# Designing a minibinder for a Brucella heavy metal-binding domain-containing protein

The target is a heavy metal-binding domain-containing protein from Brucella, possibly a single domain of it: MLVLTTDVLPSHIKLKEIHGIVESTYAIEISAKPLLRSIFERKRNEHDDAIELLKDSARAIGEGNVIYGLRISTAAAGFSNGTFLHMTYCGTLATCEIGEPA

The starting design is an 89-residue minibinder: SISQEEVEQLILAKIWSNPNYELEMVLPFEDELTGILFQDIKFKRKGKLQRVFIAEINGEVKVVVDNEDGSFTEYPAEDYLDWFLNLDQ

A model of the two together, with the target as the first chain:
């Protein structure tokens, strides 16, 4: 599954069918994470988790090989046990023919 | 100096143009906690998963390689590009 944030597909990716919007939402606890070393480790983990949930939603549709136009929205919420970042990933699921770059 | 966008475009152009490479994800993202702008790129090279981040660190654009052992290695963007763009030629 190819995941892109671009609204326009590269010329070697031909759109064949749009299957609609796919979306995933999850919460991240952020109050205990170290700042420097953990920036890349945190982004690795957040993106891996969020993208897997998004791909699961796409697989439930049963068609498509590309998600494009990906957008991320976030909302922070404080609770007695920590601060949580709620992240929503949203994109367009499509079937594309992926060719050689021109 | 080379921008984060230019570094991303050059890396992606290599991956798209070379049959040894398969792009899996490109995700430009601003981290809400730090305000740091990242590009997160996952791809396969000869079937093996590779992952890099592009970020500006202390005023310099870096490519940060996510190593298999979970460690990270930072390179000046120009040094990484010189190496990567000549790889698998």
């Amino acid at each position: 599954m190819l995941v892109l944030t671009t609204d326009v597909l590269p010329s070697h990716i031909k759109l064949k069918e749009i299957h609609g919007i796919v979306e995933s939402t999850y919460a991240i606890e952020i109050s205990a994470k170290p700042l420097l070393r953990s920036i890349f480790e945190r982004k690795r983990n957040e993106h891996d988790d969020a993208i897997e949930l998004l791909k699961d939603s796409a697989r439930a549709i049963g068609e498509g090989n590309v998600i494009y136009g990906l957008r991320i929205s976030t909302a922070a919420a404080g609770f007695s046990n920590g601060t949580f970042l709620h992240m929503t990933y949203c994109g367009t699921l499509a079937t594309c023919e992926i060719g050689e770059p021109a | 100096s080379i921008s984060q966008e230019e570094v991303e475009q050059l890396i992606l152009a290599k991956i798209w143009s070379n049959p040894n490479y398969e792009l899996e994800m490109v995700l430009p993202f601003e981290d809400e906690l730090t305000g740091i702008l990242f590009q997160d790129i996952k791809f396969k090279r000869k079937g093996k998963l590779q992952r890099v981040f592009i970020a500006e660190i202390n005023g310099e654009v870096k490519v940060v390689v996510d190593n298999e052992d979970g460690s990270f290695t930072e390179y000046p963007a120009e040094d990484y590009l010189d190496w990567f763009l000549n790889l698998d030629q």

Every structure and every statement about binding here comes from computation, not from laboratory measurement.

## 1. E32Q

E32Q leaves the prediction about level. The edit removes a negative charge from a binder loop, but the binder cannot be placed reliably on the target before or after. The starting sequence remains the working design.

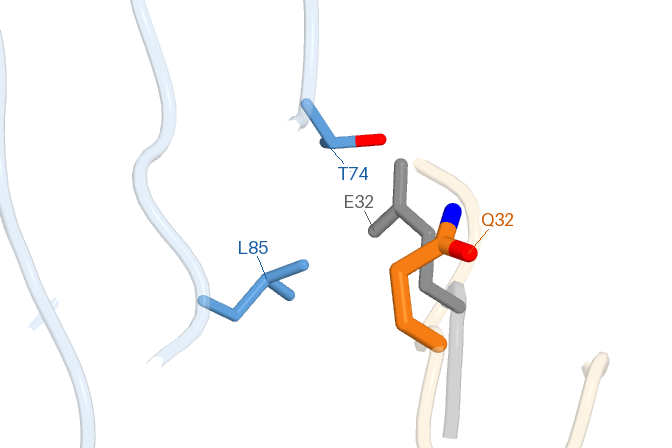
E32Q near target T74 and L85, with the old side chain gray, the new one orange and target residues blue. Throughout, dashed lines are the polar contacts of just the one model drawn; the text follows the consensus of the predictions, so the two can differ.

## 2. W16Y

W16Y comes out behind in the prediction and is dropped. It puts a smaller, more polar aromatic side chain in the binder's first helix. Without a dependable pose, no contact can explain the decline.

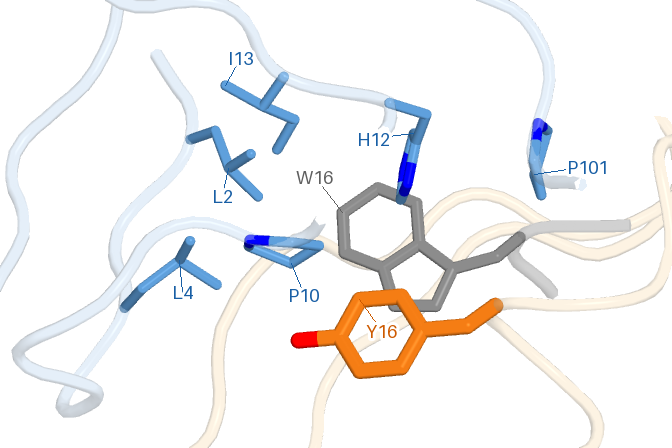
W16Y with target L2, L4, P10, H12, I13 and P101.

## 3. D40N

D40N is expected neither to help nor to hurt. An amide replaces a similarly sized acid in the binder's second strand, and the docking stays uncertain. The working design is unchanged.

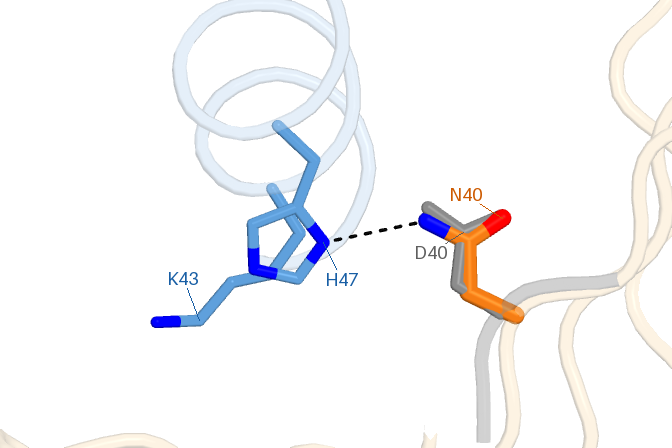
D40N beside target K43 and H47.

## 4. F72L

F72L is inferior by the score and is discarded. The binder's fifth strand gives up an aromatic ring for a smaller hydrophobic group, though neither model is certain enough to show what is lost.

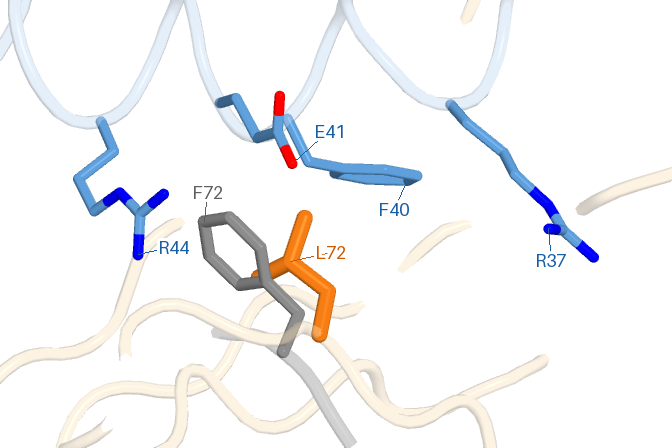
F72L with target R37, F40, E41 and R44.

## 5. S17D, L23I, R51E and V64L

With S17D, L23I, R51E and V64L, the modelled interaction gets weaker. The variant adds negative charge to the binder's first helix and third strand, and reshapes hydrophobic residues in its first and fourth strands. No settled pose emerges, no single edit can be blamed, and none is kept.

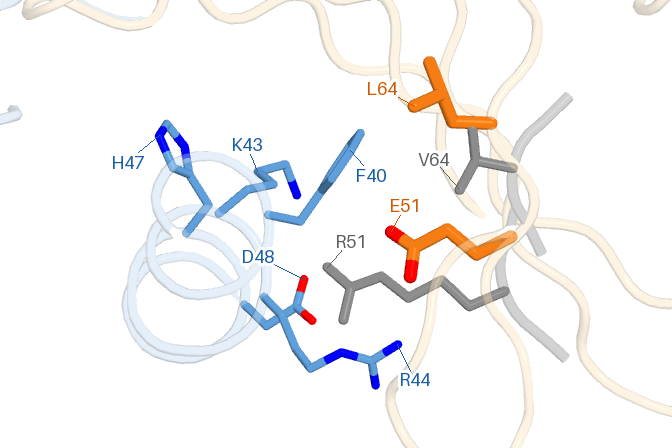
R51E and V64L with target F40, K43, R44, H47 and D48.

## 6. P28I

P28I comes out far ahead in the prediction, and the binder now has a credible pose. The new isoleucine, in the binder's first strand, packs against target T5 and hydrogen-bonds to it through its backbone. Nearby, binder V26 pairs backbone to backbone with target V3 and T5.

Proline lacks a backbone NH and fits poorly in a regular strand, so removing it probably lets this edge line up with the target. The variant becomes the working design.

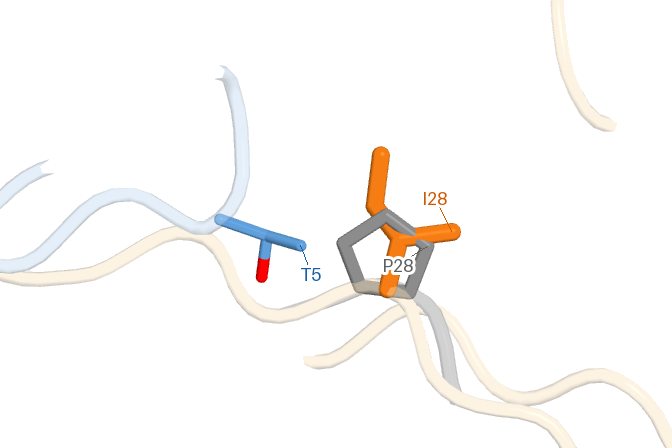
P28I next to target T5.

## 7. L33I

L33I makes little difference to the score and is not adopted. In this binder loop, leucine touches target I28, I30 and R42, while isoleucine reaches only the last two. The contact with target I28 appears dispensable.

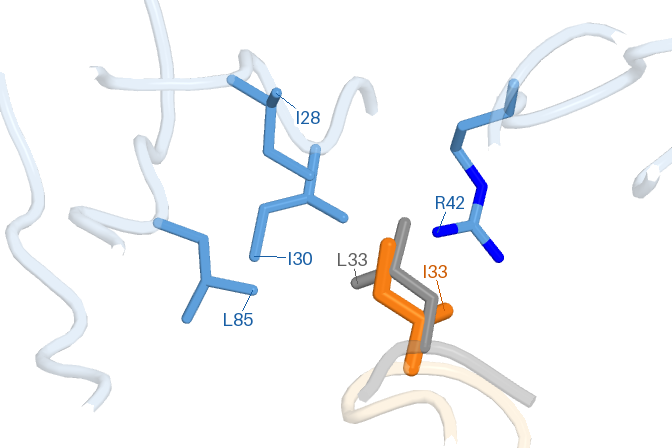
L33I with target I28, I30, R42 and L85.

## 8. V26L, L27S, I28T and R51H

Together, V26L, L27S, I28T and R51H are expected to hurt badly, and the pose becomes unreliable again. The first three alter the binder's pairing strand, where L27 rests on target H47 and I51. The fourth removes a third-strand arginine that lies against target R44 and forms a salt bridge with target D48. Lost hydrophobic packing and lost charge pairing are both plausible causes. The working design stands.

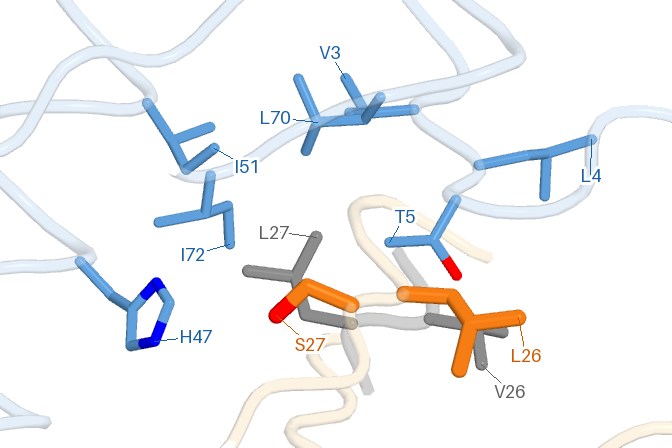
V26L and L27S with target V3, L4, T5, H47, I51, L70 and I72.

## 9. L49P

L49P leaves the modelled interaction essentially unchanged. Neither residue makes lasting contact with the target from this position in the binder's third strand, which may be why proline is tolerated here. The edit is set aside.

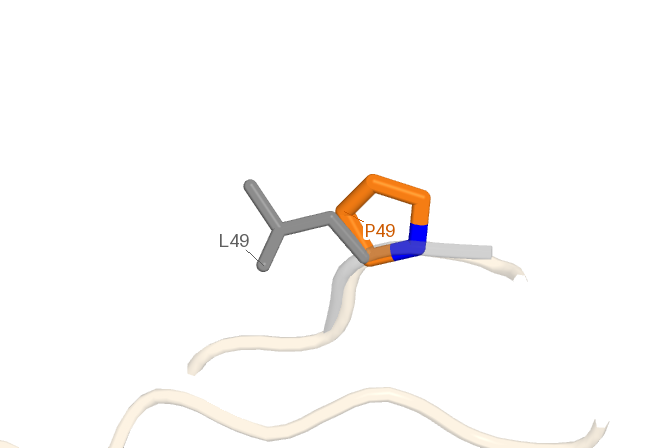
L49P, with no target residue close enough to draw.

## 10. V26D

V26D is superior by the score and joins the working design. Aspartate preserves the first strand's backbone pairing with target V3 and T5, but gives up valine's packing on target L4 and a further hydrogen bond to T5. Neighbouring binder M25 now touches target I51. A small shift of the strand may be responsible, but the contacts do not clearly explain the gain.

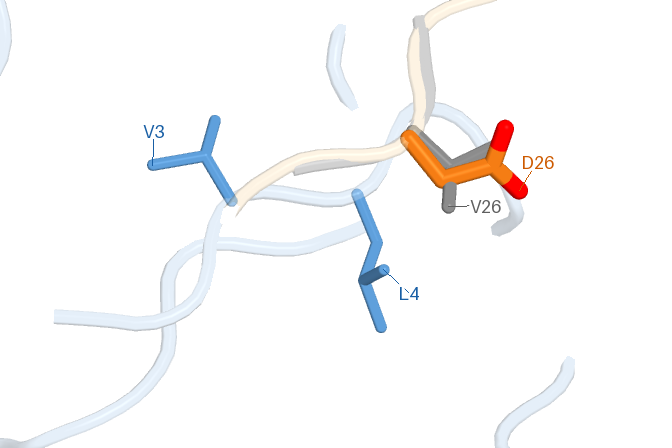
V26D beside target V3 and L4.

## 11. F29M, L33I, D66S and F72P

The combination of F29M, L33I, D66S and F72P falls far behind in the prediction and is dropped. Binder F29, in the first strand, spreads across target T5, L70, R71, I72 and Y89, whereas methionine meets only H47 and I72. In the binder's fourth strand, serine loses D66's salt bridge to target R44. Proline at binder position 72 keeps contact with target F40 and adds R37, but leaves E41 and R44.

Since L33I alone is neutral in variant 7, suspicion falls on the other three edits, which cannot be separated.

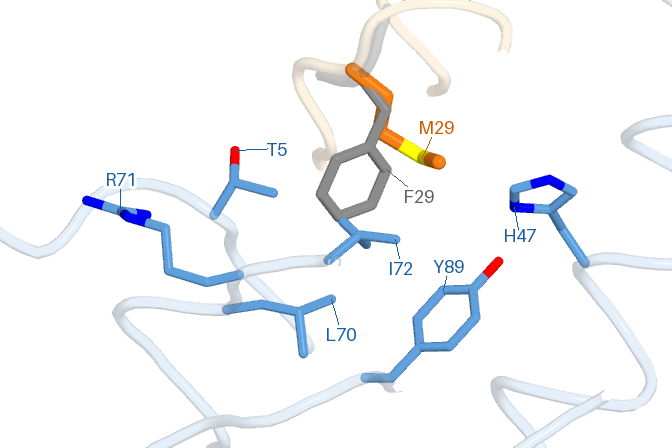
F29M with target T5, H47, L70, R71, I72 and Y89.

## 12. F29M, T34W, F53L and F72E

F29M, T34W, F53L and F72E make the modelled interaction much weaker, and none is retained. Methionine again covers less of the target. In the binder's loop, T34 touches target I39, while tryptophan merely grazes R42. Binder positions 53, in the third strand, and 72 both stay on target F40 but lose R44, and the new glutamate hydrogen-bonds to target S38.

Aromatic rings suit both a phenylalanine partner and the flat end of an arginine, so their removal is a plausible, though unisolated, cause.

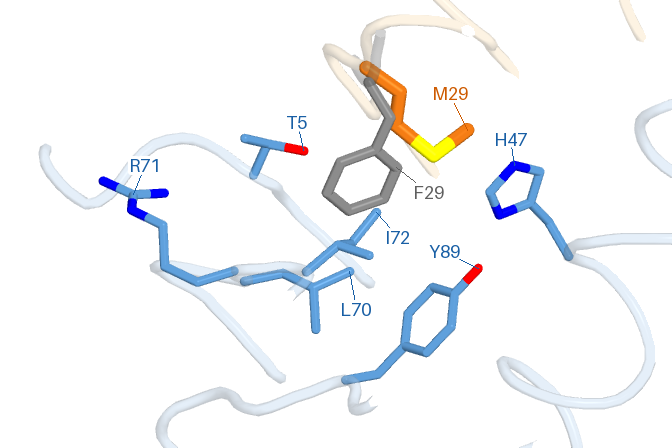
F29M in this variant, with target T5, H47, L70, R71, I72 and Y89.

## 13. L23W

L23W is far inferior by the score and is discarded. Leucine in the binder's first strand touches only target L2, while tryptophan also reaches L4, P10 and I13. Meanwhile, binder W16 loses target I13, and contacts shift along the pairing strand. The large ring may crowd a space that W16 already serves, so touching more of the target need not help.

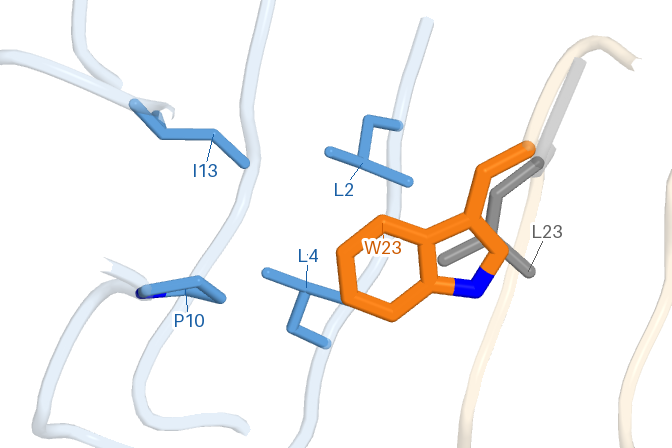
L23W among target L2, L4, P10 and I13.

## 14. N86K

N86K comes out roughly even in the prediction. Neither side chain engages the target steadily from the binder's second helix. Elsewhere, binder K42 gains a salt bridge to target D48 and binder I57 meets target L36, without evident benefit. The working design keeps N86.

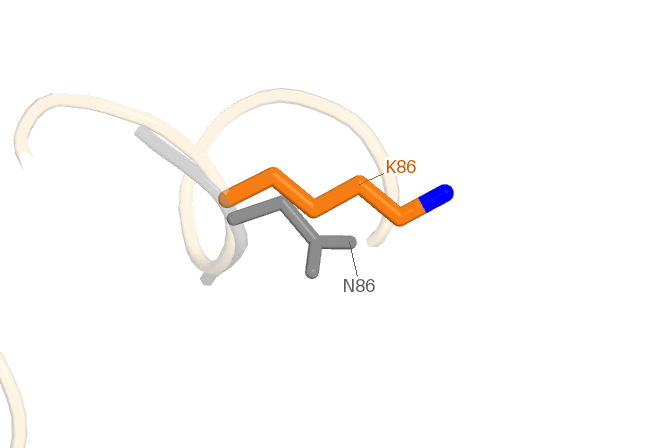
N86K, with no target residue near enough to show.

## 15. D26T

D26T is expected to hurt greatly, so aspartate stays. Threonine retains the pairing with target V3, but the backbone-to-backbone bond with target T5 gives way to other hydrogen bonds with that residue. Binder F29 also slips off target T5 and L70.

Valine and threonine both branch next to the backbone, and both trail aspartate here. Their shape may set the strand less favorably, although the missing negative charge could also matter.

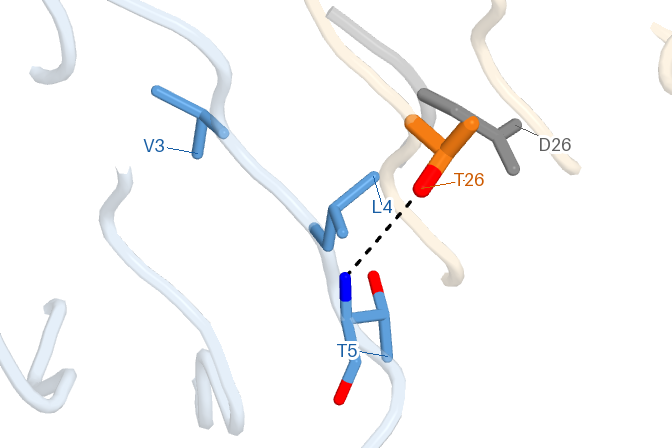
D26T beside target V3, L4 and T5.

## 16. L27S, D31F, I57N and V64I

With L27S, D31F, I57N and V64I, the modelled interaction becomes far weaker and no trustworthy pose remains. In the working design, binder L27 contacts target V3, H47 and I51, and binder D31, on the same strand, forms salt bridges with target R42 and K43. Binder I57 and V64, in the third and fourth strands, lie against target F40.

The variant makes two hydrophobic contact residues polar and removes a complementary charge, any of which might be costly. It is not carried forward.

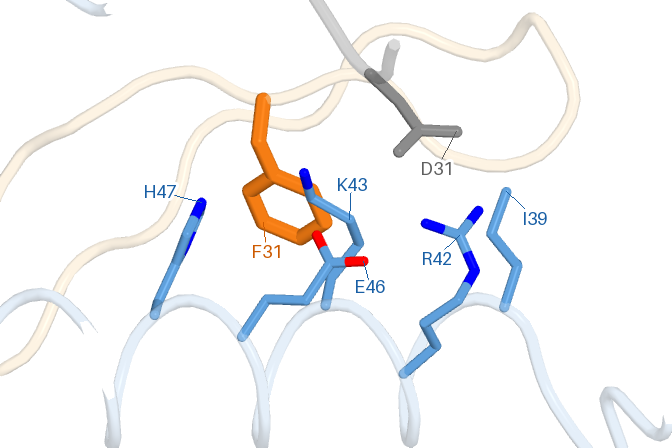
D31F with target I39, R42, K43, E46 and H47, the variant overlaid on the earlier design's pose.

## 17. L33I, F38M, L49P and A55S

L33I, F38M, L49P and A55S come out ahead in the prediction, and all enter the working design. Methionine in the binder's second strand keeps F38's contacts with target I39, F40 and K43. Serine at position 55, in the third strand, touches target F40, where alanine has no steady contact. Binder I33 holds only target R42, and binder P49 stays clear of the interface.

L33I and L49P are each neutral on an earlier design, which hints at a better fit around target F40, but no edit is isolated as the cause. Binder F29 loses target T5 and binder L27 loses target I51 here, so neither contact seems essential.

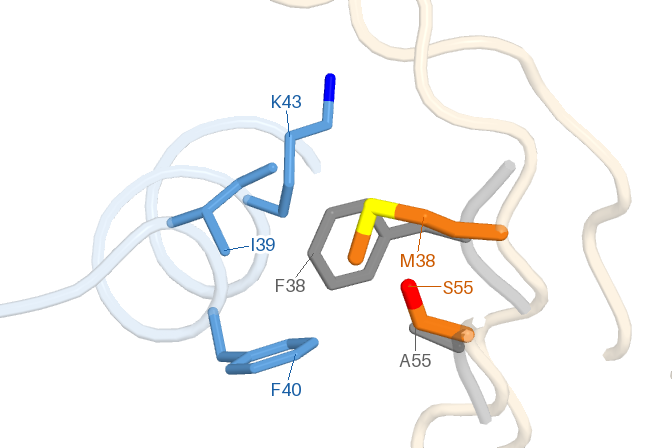
F38M and A55S with target I39, F40 and K43.

## What the predictions favor

Variant 17 is the best overall, far ahead of the start and with a confidently predicted interface. It carries V26D, P28I, L33I, F38M, L49P and A55S.

Final sequence: SISQEEVEQLILAKIWSNPNYELEMDLIFEDEITGILMQDIKFKRKGKPQRVFISEINGEVKVVVDNEDGSFTEYPAEDYLDWFLNLDQ

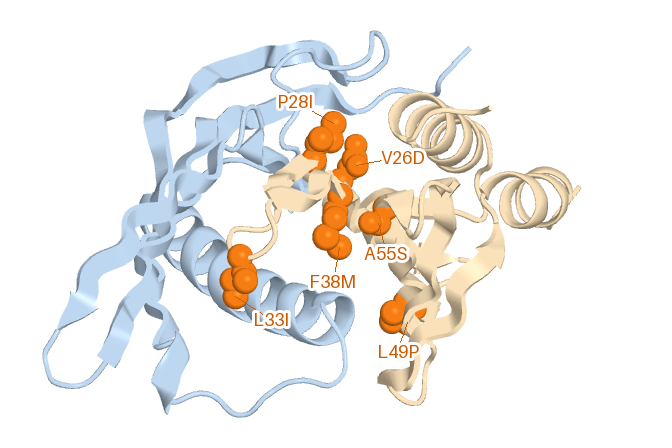
The final complex, with the target pale blue, the binder pale orange and side chains that differ from the start as orange spheres.

The predictions favor a binder strand that bonds through its backbone to target V3 and T5, using binder positions 24, 26 and 28. Single edits support isoleucine over proline at 28, and aspartate over valine or threonine at 26. Close by, they prefer the compact L23 against target L2, and tryptophan over tyrosine at 16, which finally rests on target P10, H12 and P101.

The target's helical surface appears to want hydrophobic cover with matching charges around it. Binder M38, F53, I57, V64 and F72, joined by S55, surround target F40, while binder L27 and F29 lie on target H47. Binder D31 and E32 pair with target R42 and K43, binder D66 with target R44, and binder K42 and R51 with target D48. Support for these roles comes mostly from the modelled contacts and from combined edits.

The predictions argue against proline at binder position 28, a bulky ring at 23, and combinations that strip the binder's hydrophobic contact residues or salt bridges. Binder positions 49 and 86, off the interface, tolerate the edits tried.